Antibody substitutions against a VapC45 PIN like domain

The antibody Fv covered a patch made of a loop and two helical stretches on its target, the VapC45 PIN like domain-containing protein from Hyphomicrobiales, whose sequence here may be a single domain. All structures and binding outcomes below came from computation, and none was measured in an experiment.

Target sequence: MKLLFDNNVSPKVARAIGQLLDEGDVSVPLREKFSQSTRDVEWITALGSEGGWAVISGDLRITKNKGERLAWLSTDLVGFFMEPALARLSPREQTARLLLKLPDIETQISLISGPALFSLPIGNNSRLKQI

Starting heavy and light chains: VH: QVQLQQSGAELVKPGASVKLSCKASGYNFTPSITYWVKQRPGQGLEWIGEIIQHVDYSNFNEKFKSKATLTVDKSSSTAYMQLSSLTSEDSAVYYCTRGSYFDYWGQGTLVTVSA VL: DIQMTQSPASLSVSVGETVTITCRASENIGNGLAWYQQKQGKSPQLLVYAASKLADGVPSRFSGSGSGTQYSLKINSLQSEDFGSYYCQHHDNDSSTFGGGTKLEIK

In silico complex, binder last:
């Protein structure tokens, strides 16, 4: 499993999650893979071309901006977009909640090839909703 | 070496349309974005809009939304801007550029609208 | 839309002087600010991106600083090739705004 965390998620969250993944899995903050000049549509397209990436994002705007959504839907990416209540939490609380959601995230990645966009609610027992 | 080669100067009449080209080389054109910028003589820079080349989708400065149309030809790595219903206010140099910090610029195309 | 207010509009200075150009954003833009130099009859060239990072090949006498809504471009020990126009710019996901420009002239 290859996870990329967008710039709206602290690199600390990405690194903490990465330490708890299985051997061979990776967790990468976007700013470690792409320059600060890279637009959302550019990294979406590049990750799609590489294949095998899933994304955890703190930015629901990607799901609503028509150009960015069209770019996403042209790829095989599976994305998990934090709802605002989750996106506002501290990195420590985000990490804790993401760890509890990780089995569901892994299940969705294993069951579908993309493209897909899911919302991540704050509730620990809330289902992932495709959007 | 990244290059953006723009089409030559245009002399056109009011009410006409013009189509400017921007040929890219030295980078992966299709997954990129091309931006267009206007500069009237002795004036500052004004962003017109952008085209997300992979999905052929454009965003515009509201001022130019009814004036400009952006297109691409992926096979020739060329971006186009059509300006319609030209007036003297459209007389300017038009630049294409790339990257979210506009790190490479075309040489500009002078458009002169004259009766 | 975000407005970018750039000052001064023009500046007359001598070689060897230190110059500061400012740009104010109408709202917090973080590090999402760039600076460009444009010489007479030429295309603009990127000087600074992400508010404070120098583009490749830009002399170290140039520096960018600022955050939030206030940004500056500083030119230490001005050289004759530094005369021209300077623009700040903010770009977000679907729009962009330039400052009004600063014309830097030899005194």
């Amino acid at each position: 499993m290859k996870l990329l965390f967008d710039n709206n998620v602290s690199p600390k969250v990405a690194r903490a999650i990465g330490q708890l993944l299985d051997e061979g899995d990776v967790s990468v903050p976007l700013r470690e893979k792409f320059s600060q000049s890279t637009r959302d549509v550019e990294w979406i397209t590049a990750l799609g071309s590489e294949g095998g990436w899933a994304v955890i994002s703190g930015d629901l705007r990607i799901t609503k901006n028509k150009g960015e959504r069209l770019a996403w839907l042209s790829t095989d990416l599976v994305g998990f977009f934090m709802e605002p209540a989750l996106a506002r939490l501290s990195p420590r609380e985000q990490t804790a909640r993401l760890l509890l959601k990780l089995p569901d995230i892994e299940t969705q990645i294993s069951l579908i090839s993309g493209p897909a966009l899911f919302s991540l609610p704050i509730g620990n027992n809330s289902r992932l909703k495709q959007i | 070496q990244v290059q953006l080669q723009q089409s030559g100067a245009e002399l056109v009449k009011p009410g006409a349309s013009v189509k400017l080209s921007c040929k890219a080389s030295g980078y992966n054109f299709t997954p990129s974005i091309t931006y267009w910028v206007k500069q009237r003589p002795g004036q500052g820079l004004e962003w017109i809009g952008e085209i997300i080349q992979h999905v052929d989708y454009s965003n515009f400065n509201e001022k130019f939304k009814s004036k400009a149309t952006l297109t691409v030809d992926k096979s020739s790595s060329t971006a186009y801007m059509q300006l319609s219903s030209l007036t003297s206010e459209d007389s300017a140099v038009y630049y294409c550029t790339r990257g979210s910090y506009f790190d490479y610029w075309g040489q500009g195309t002078l458009v002169t609208v004259s009766a | 839309d975000i407005q970018m207010t750039q000052s001064p509009a023009s500046l007359s200075v001598s070689v060897g002087e230190t110059v500061t150009i400012t740009c104010r954003a109408s709202e917090n833009i973080g590090n999402g600010l760039a600076w460009y130099q444009q010489k007479q009859g030429k295309s603009p060239q990127l000087l600074v991106y992400a508010a404070s990072k120098l583009a490749d090949g830009v002399p170290s006498r140039f520096s960018g600083s600022g955050s939030g809504t206030q940004y500056s471009l500083k030119i230490n020990s001005l050289q004759s090739e530094d005369f021209g126009s300077y623009y700040c710019q903010h770009h977000d996901n679907d729009s962009s705004t330039f400052g009004g420009g600063t014309k830097l002239e030899i005194k």

Numbering runs sequentially along each chain. Antibody residues are marked heavy or light, and all others belong to the target. The loop presented Ser37 and Arg39, the latter held by a salt bridge from heavy Glu50 and hydrogen bonds from heavy Tyr35, light His91 and light Asn93. One helical stretch supplied Asp40, Val41, Glu42 and Thr45, and the other Lys66, Gly67, Glu68, Leu70 and Ser74. Each step was compared with the baseline, the best design up to that point.

The first step changed heavy Val55 to His in CDR-H2, where the valine rested against Leu70. The substitution was predicted to diminish binding. The variant had no reliable pose, but a larger, polar ring may have been a poor partner for the leucine.

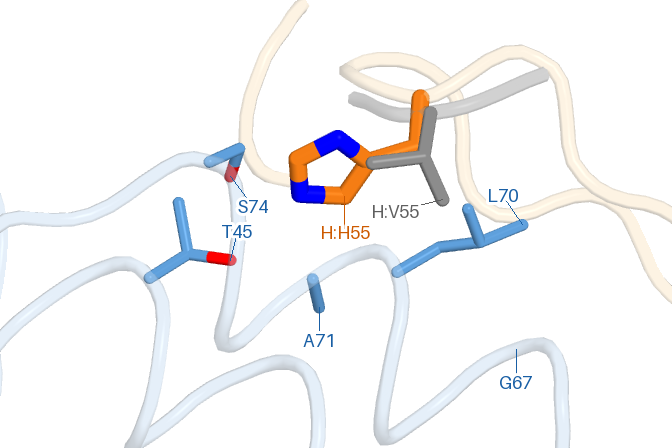
Heavy Val55 to His, laid onto the earlier pose near Thr45, Gly67, Leu70, Ala71 and Ser74, with the old side chain gray, the new one orange and target residues blue. Only one of the repeated predictions is pictured each time, with dashes for its possible hydrogen bonds; the text counts only contacts that most of the models share.

The next step paired heavy Tyr57 to Trp with light Asp94 to Glu. The tyrosine lay across Lys66, Gly67 and Leu70, while the aspartate, in CDR-L3, only grazed Arg39 and Asn65. Together they were predicted to diminish binding. Both kept their chemical class while growing larger, but the placement was uncertain and neither could be singled out.

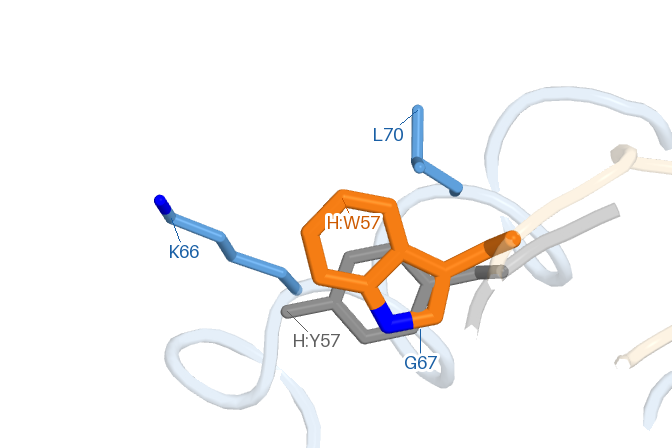
Heavy Tyr57 to Trp, with Lys66, Gly67 and Leu70.

Heavy Tyr57 to Ala was then combined with heavy Ser100 to His. Besides the tyrosine's contacts, this involved a CDR-H3 serine that touched Ser37 and hydrogen bonded to its backbone. The prediction was for diminished binding. No dependable pose emerged, and lost packing on the helix, crowding at the loop or both could have been responsible.

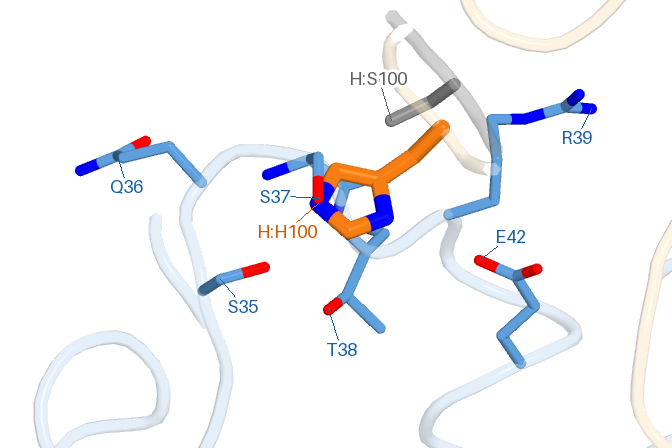
Heavy Ser100 to His, laid onto the earlier pose near Ser35, Gln36, Ser37, Thr38, Arg39 and Glu42.

Heavy Val55 to Phe offered Leu70 a large nonpolar ring in place of the valine. This was predicted to diminish binding, and the complex could not be modelled with confidence. Since phenylalanine is hydrophobic, polarity alone seemed unlikely to explain the histidine result.

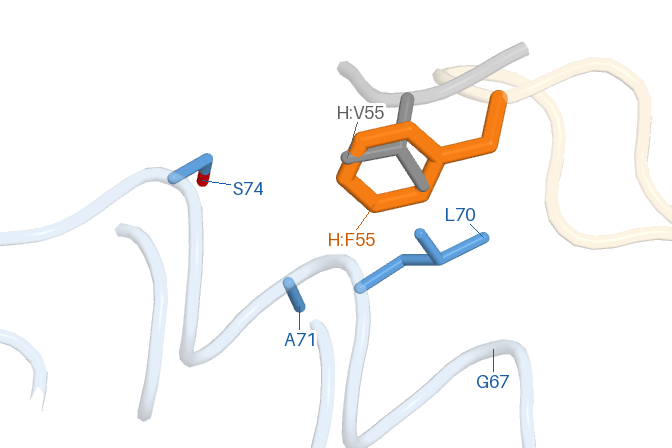
Heavy Val55 to Phe, with Gly67, Leu70, Ala71 and Ser74.

Heavy Val55 to Tyr put a ring with a hydroxyl at the same Leu70 contact. Predicted binding was diminished here too, with no settled pose. Three rings of differing polarity had now lost to valine, suggesting that the site suited a compact side chain.

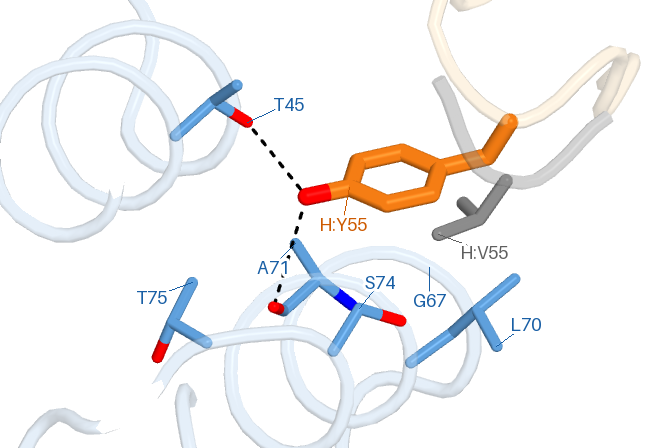
Heavy Val55 to Tyr, with Thr45, Gly67, Leu70, Ala71, Ser74 and Thr75.

Heavy Tyr57 to Ser, made alone, removed the ring that covered Lys66, Gly67 and Leu70. It was predicted to diminish binding. Although the pose was unreliable, serine probably could not replace that broad contact. Glycine leaves a flat spot on a helix where a ring can lie, and the earlier tryptophan pair gave no sign that a bigger ring helped.

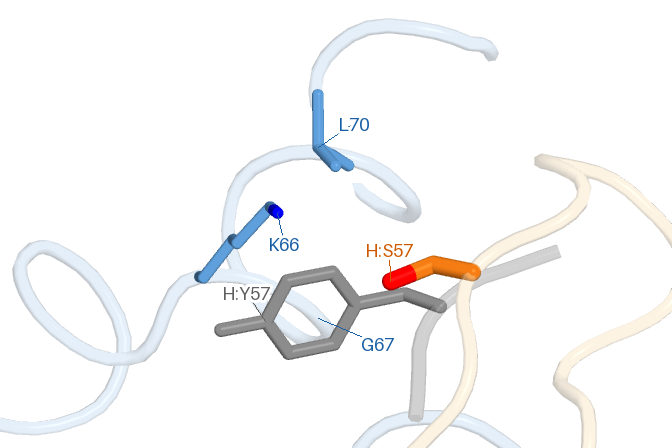
Heavy Tyr57 to Ser, with Lys66, Gly67 and Leu70.

In CDR-H1, heavy Ile33 to Val shortened a side chain that touched Arg39, Val41 and Glu42. This step was predicted to boost binding and became the baseline. The valine gave up that packing but hydrogen bonded to Glu42 through its backbone. Light His91 also lost its packing on Arg39, and light Asn93 its bond to Asp40. The smaller side chain may have let the main chain approach the acid more closely.

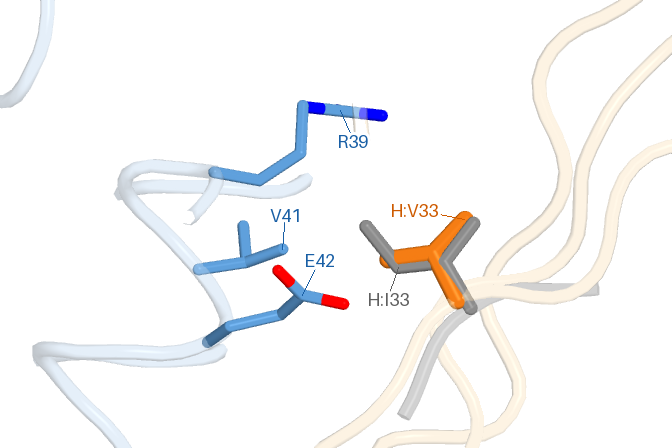
Heavy Ile33 to Val, with Arg39, Val41 and Glu42.

Next door, heavy Ser32 to Arg replaced a residue that only brushed Glu42. Predicted binding was essentially unchanged, so the serine stayed. The arginine did form a salt bridge with Glu42, but the cost of stripping water from both charges and ordering a long side chain may have cancelled the gain.

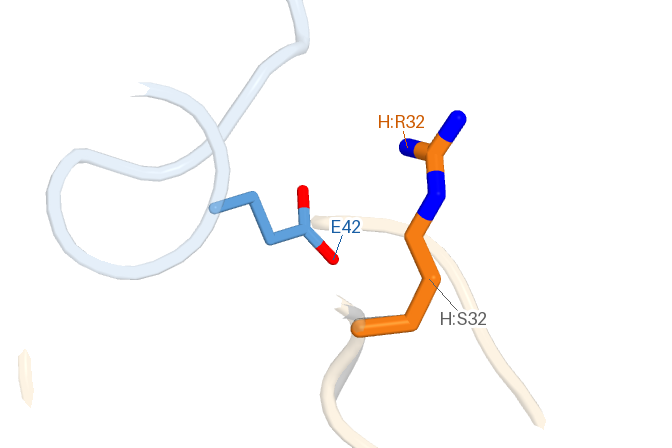
Heavy Ser32 to Arg, with Glu42.

Heavy Val33 to Pro came together with light Asn93 to Gly. The valine's backbone bonded to Glu42, while the asparagine bonded to Arg39 through its backbone and both touched and hydrogen bonded to Glu68. The pair was predicted to diminish binding sharply, and no trustworthy pose was found. Proline has no backbone NH to donate, and glycine removes a side chain and loosens a loop, so either could have done the damage.

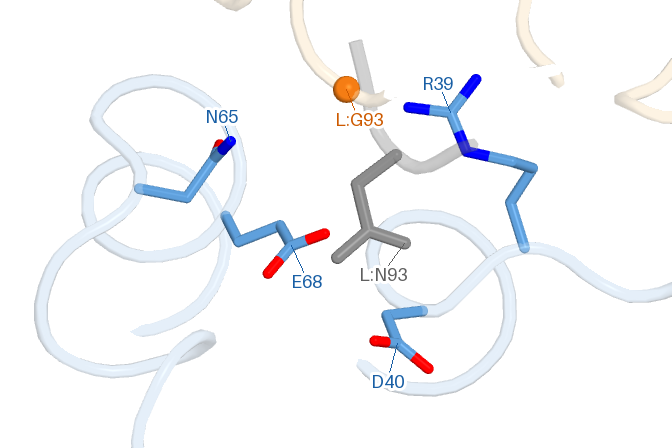
Light Asn93 to Gly, laid onto the earlier pose near Arg39, Asp40, Asn65 and Glu68.

Light Asn31 to Ile altered a CDR-L1 position with no lasting target contact. It was predicted to leave binding about the same and was not kept. The isoleucine found no partner either, which probably explained the indifference.

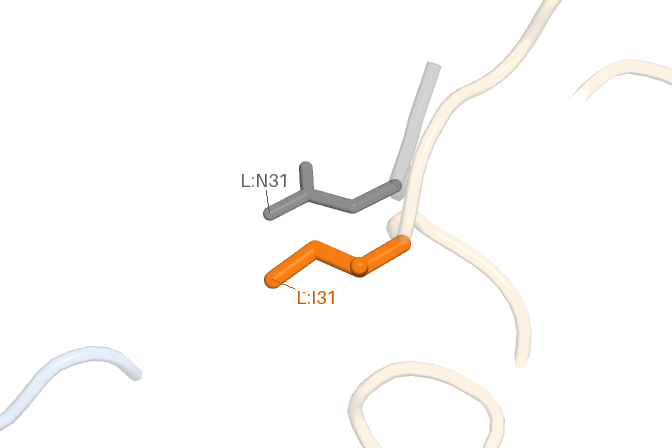
Light Asn31 to Ile, with no target residue near enough to draw.

The following step joined heavy His54 to Arg with light Asp94 to Tyr. The histidine touched Thr45 and hydrogen bonded to Ser74, and the aspartate by then hydrogen bonded to Asn65. A large boost in binding was predicted, and both entered the baseline. The pose shifted, with heavy Arg54 lying against Thr45 and Ser74 and bonding to both the side chain and backbone of Ser74. Light Tyr94 packed against Asn65 and Glu68 and bonded to the latter. Heavy Pro31 gained a backbone bond to Thr45, heavy Val33 packed on Glu42 and heavy Tyr35 on Arg39, while the bonds from heavy Ser100 to Ser37 and light Asn93 to Glu68 disappeared. Arginine may have suited the end of the helix, where backbone carbonyls are free, and tyrosine removed a negative charge near Glu68. Neither was tried alone, so the credit belonged to the pair.

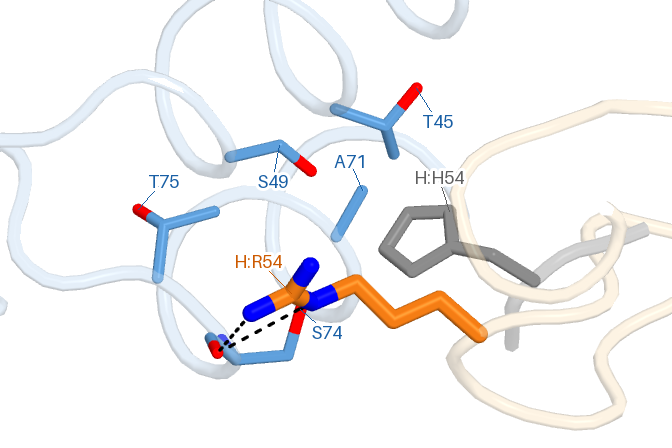
Heavy His54 to Arg, with Thr45, Ser49, Ala71, Ser74 and Thr75.

Heavy Tyr35 to Arg replaced a CDR-H1 ring that lay against Arg39 and hydrogen bonded to Glu42. This was predicted to diminish binding greatly. The new arginine still touched Arg39 but lost the bond to Glu42, and repulsion between the two adjacent positive charges was the likely main cause.

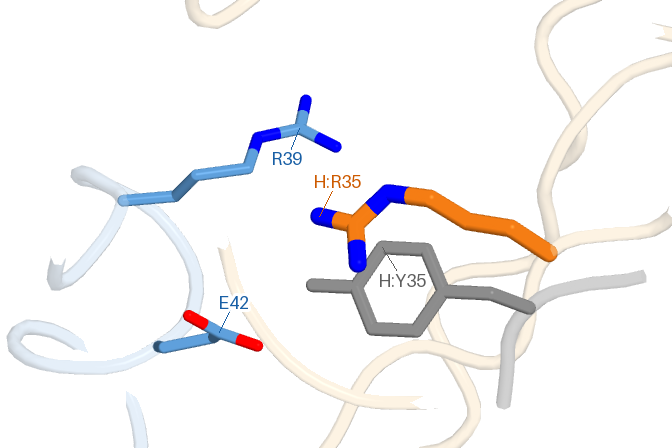
Heavy Tyr35 to Arg, with Arg39 and Glu42.

Heavy Ile52 to Met changed the CDR-H2 residue that sat against Val41 and Gly67, bridging the two helices. Predicted binding was steeply diminished. Methionine kept both contacts, and heavy Ser100 and light Asn93 gained bonds to Ser37 and Arg39 respectively. However, heavy Val33 and Tyr35 lost their side-chain contacts with Glu42, and heavy Tyr35 its packing on Arg39. The longer, unbranched chain may have unseated CDR-H1, though the contacts only partly explained so large a drop.

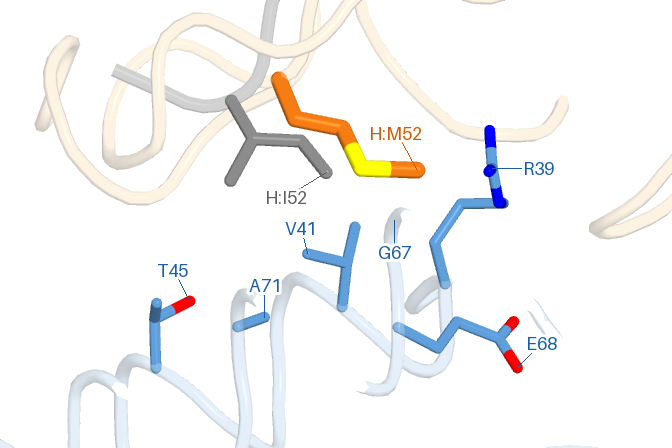
Heavy Ile52 to Met, with Arg39, Val41, Thr45, Gly67, Glu68 and Ala71.

In CDR-H3, heavy Gly99 to Asn accompanied heavy Ser100 to Gly. The glycine scarcely reached Glu42, while the serine now touched Thr38 and bonded to the Arg39 backbone. The combination was predicted to diminish binding. Heavy Asn99 remained marginal, and heavy Gly100 traded the serine's contacts for a backbone bond to Glu42. Losing hold of the target loop was a plausible cause, but moving the glycine could also have changed the shape of CDR-H3.

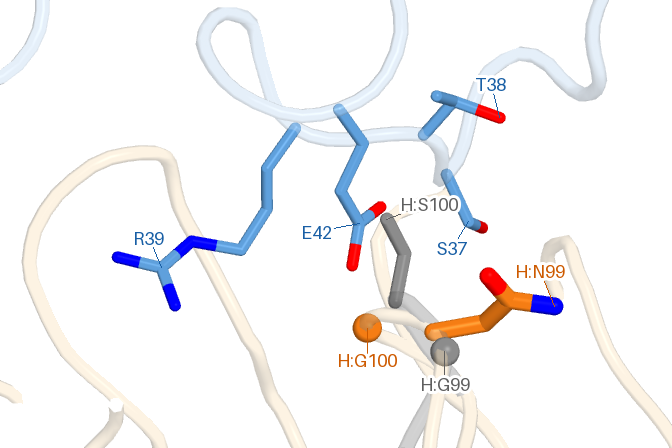
Heavy Gly99 to Asn and heavy Ser100 to Gly, with Ser37, Thr38, Arg39 and Glu42.

Light Gly32 to Tyr added a side chain where CDR-L1 had hardly reached Ser37. It was predicted to boost binding and was kept. The ring packed against Ser37, probably filling an empty space beside the loop. Heavy Val33 gained contact with Val41, while light Tyr94 lost its contacts with Glu68, suggesting that these were dispensable.

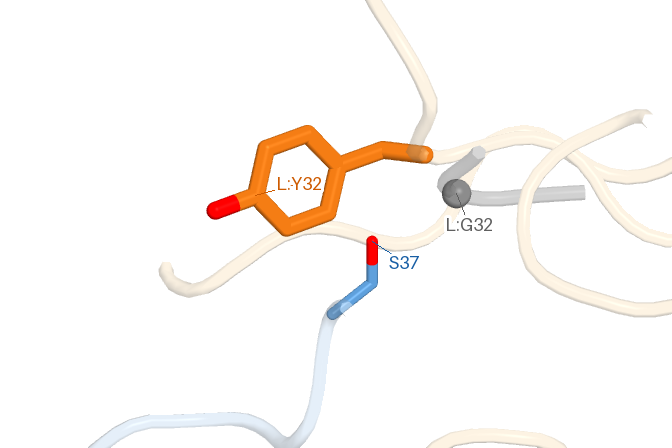
Light Gly32 to Tyr, with Ser37.

That design was the best overall, carrying heavy Ile33 to Val, heavy His54 to Arg, light Gly32 to Tyr and light Asp94 to Tyr. Its interface was modelled with confidence, and its predicted binding was far above that of the start.

Final heavy and light chains: VH: QVQLQQSGAELVKPGASVKLSCKASGYNFTPSVTYWVKQRPGQGLEWIGEIIQRVDYSNFNEKFKSKATLTVDKSSSTAYMQLSSLTSEDSAVYYCTRGSYFDYWGQGTLVTVSA VL: DIQMTQSPASLSVSVGETVTITCRASENIGNYLAWYQQKQGKSPQLLVYAASKLADGVPSRFSGSGSGTQYSLKINSLQSEDFGSYYCQHHDNYSSTFGGGTKLEIK

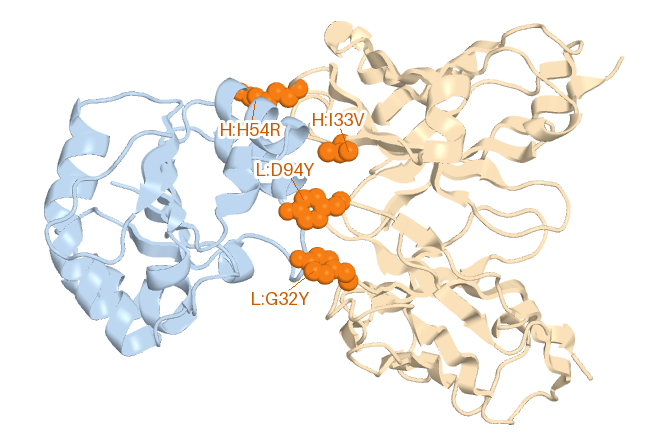
The final complex, with the target pale blue, the antibody pale orange and side chains that differ from the start as orange spheres.

The predictions favored an acidic and aromatic surround for Arg39, provided by heavy Glu50 and Tyr35, with light His91 and the backbones of light Asp92 and Asn93 completing it and light Asn93 also bonding to Asp40. Along the loop from Ser35 to Arg39, they favored rings at light 32 and heavy 101 and a small hydrogen bonding serine at heavy 100. On the helices, they favored branched hydrophobic residues of the right size: valine at heavy 33 against Val41 and Glu42, isoleucine at heavy 52 against Val41 and Gly67, and valine at heavy 55 against Leu70. Tyrosine at heavy 57 covered Lys66 to Leu70, and arginine at heavy 54 reached Ser74, its benefit seen only alongside light Tyr94. The changes to avoid were a positive charge beside Arg39, rings at heavy 55, methionine at heavy 52, a small residue at heavy 57, and the combination of proline at heavy 33 with glycine at light 93.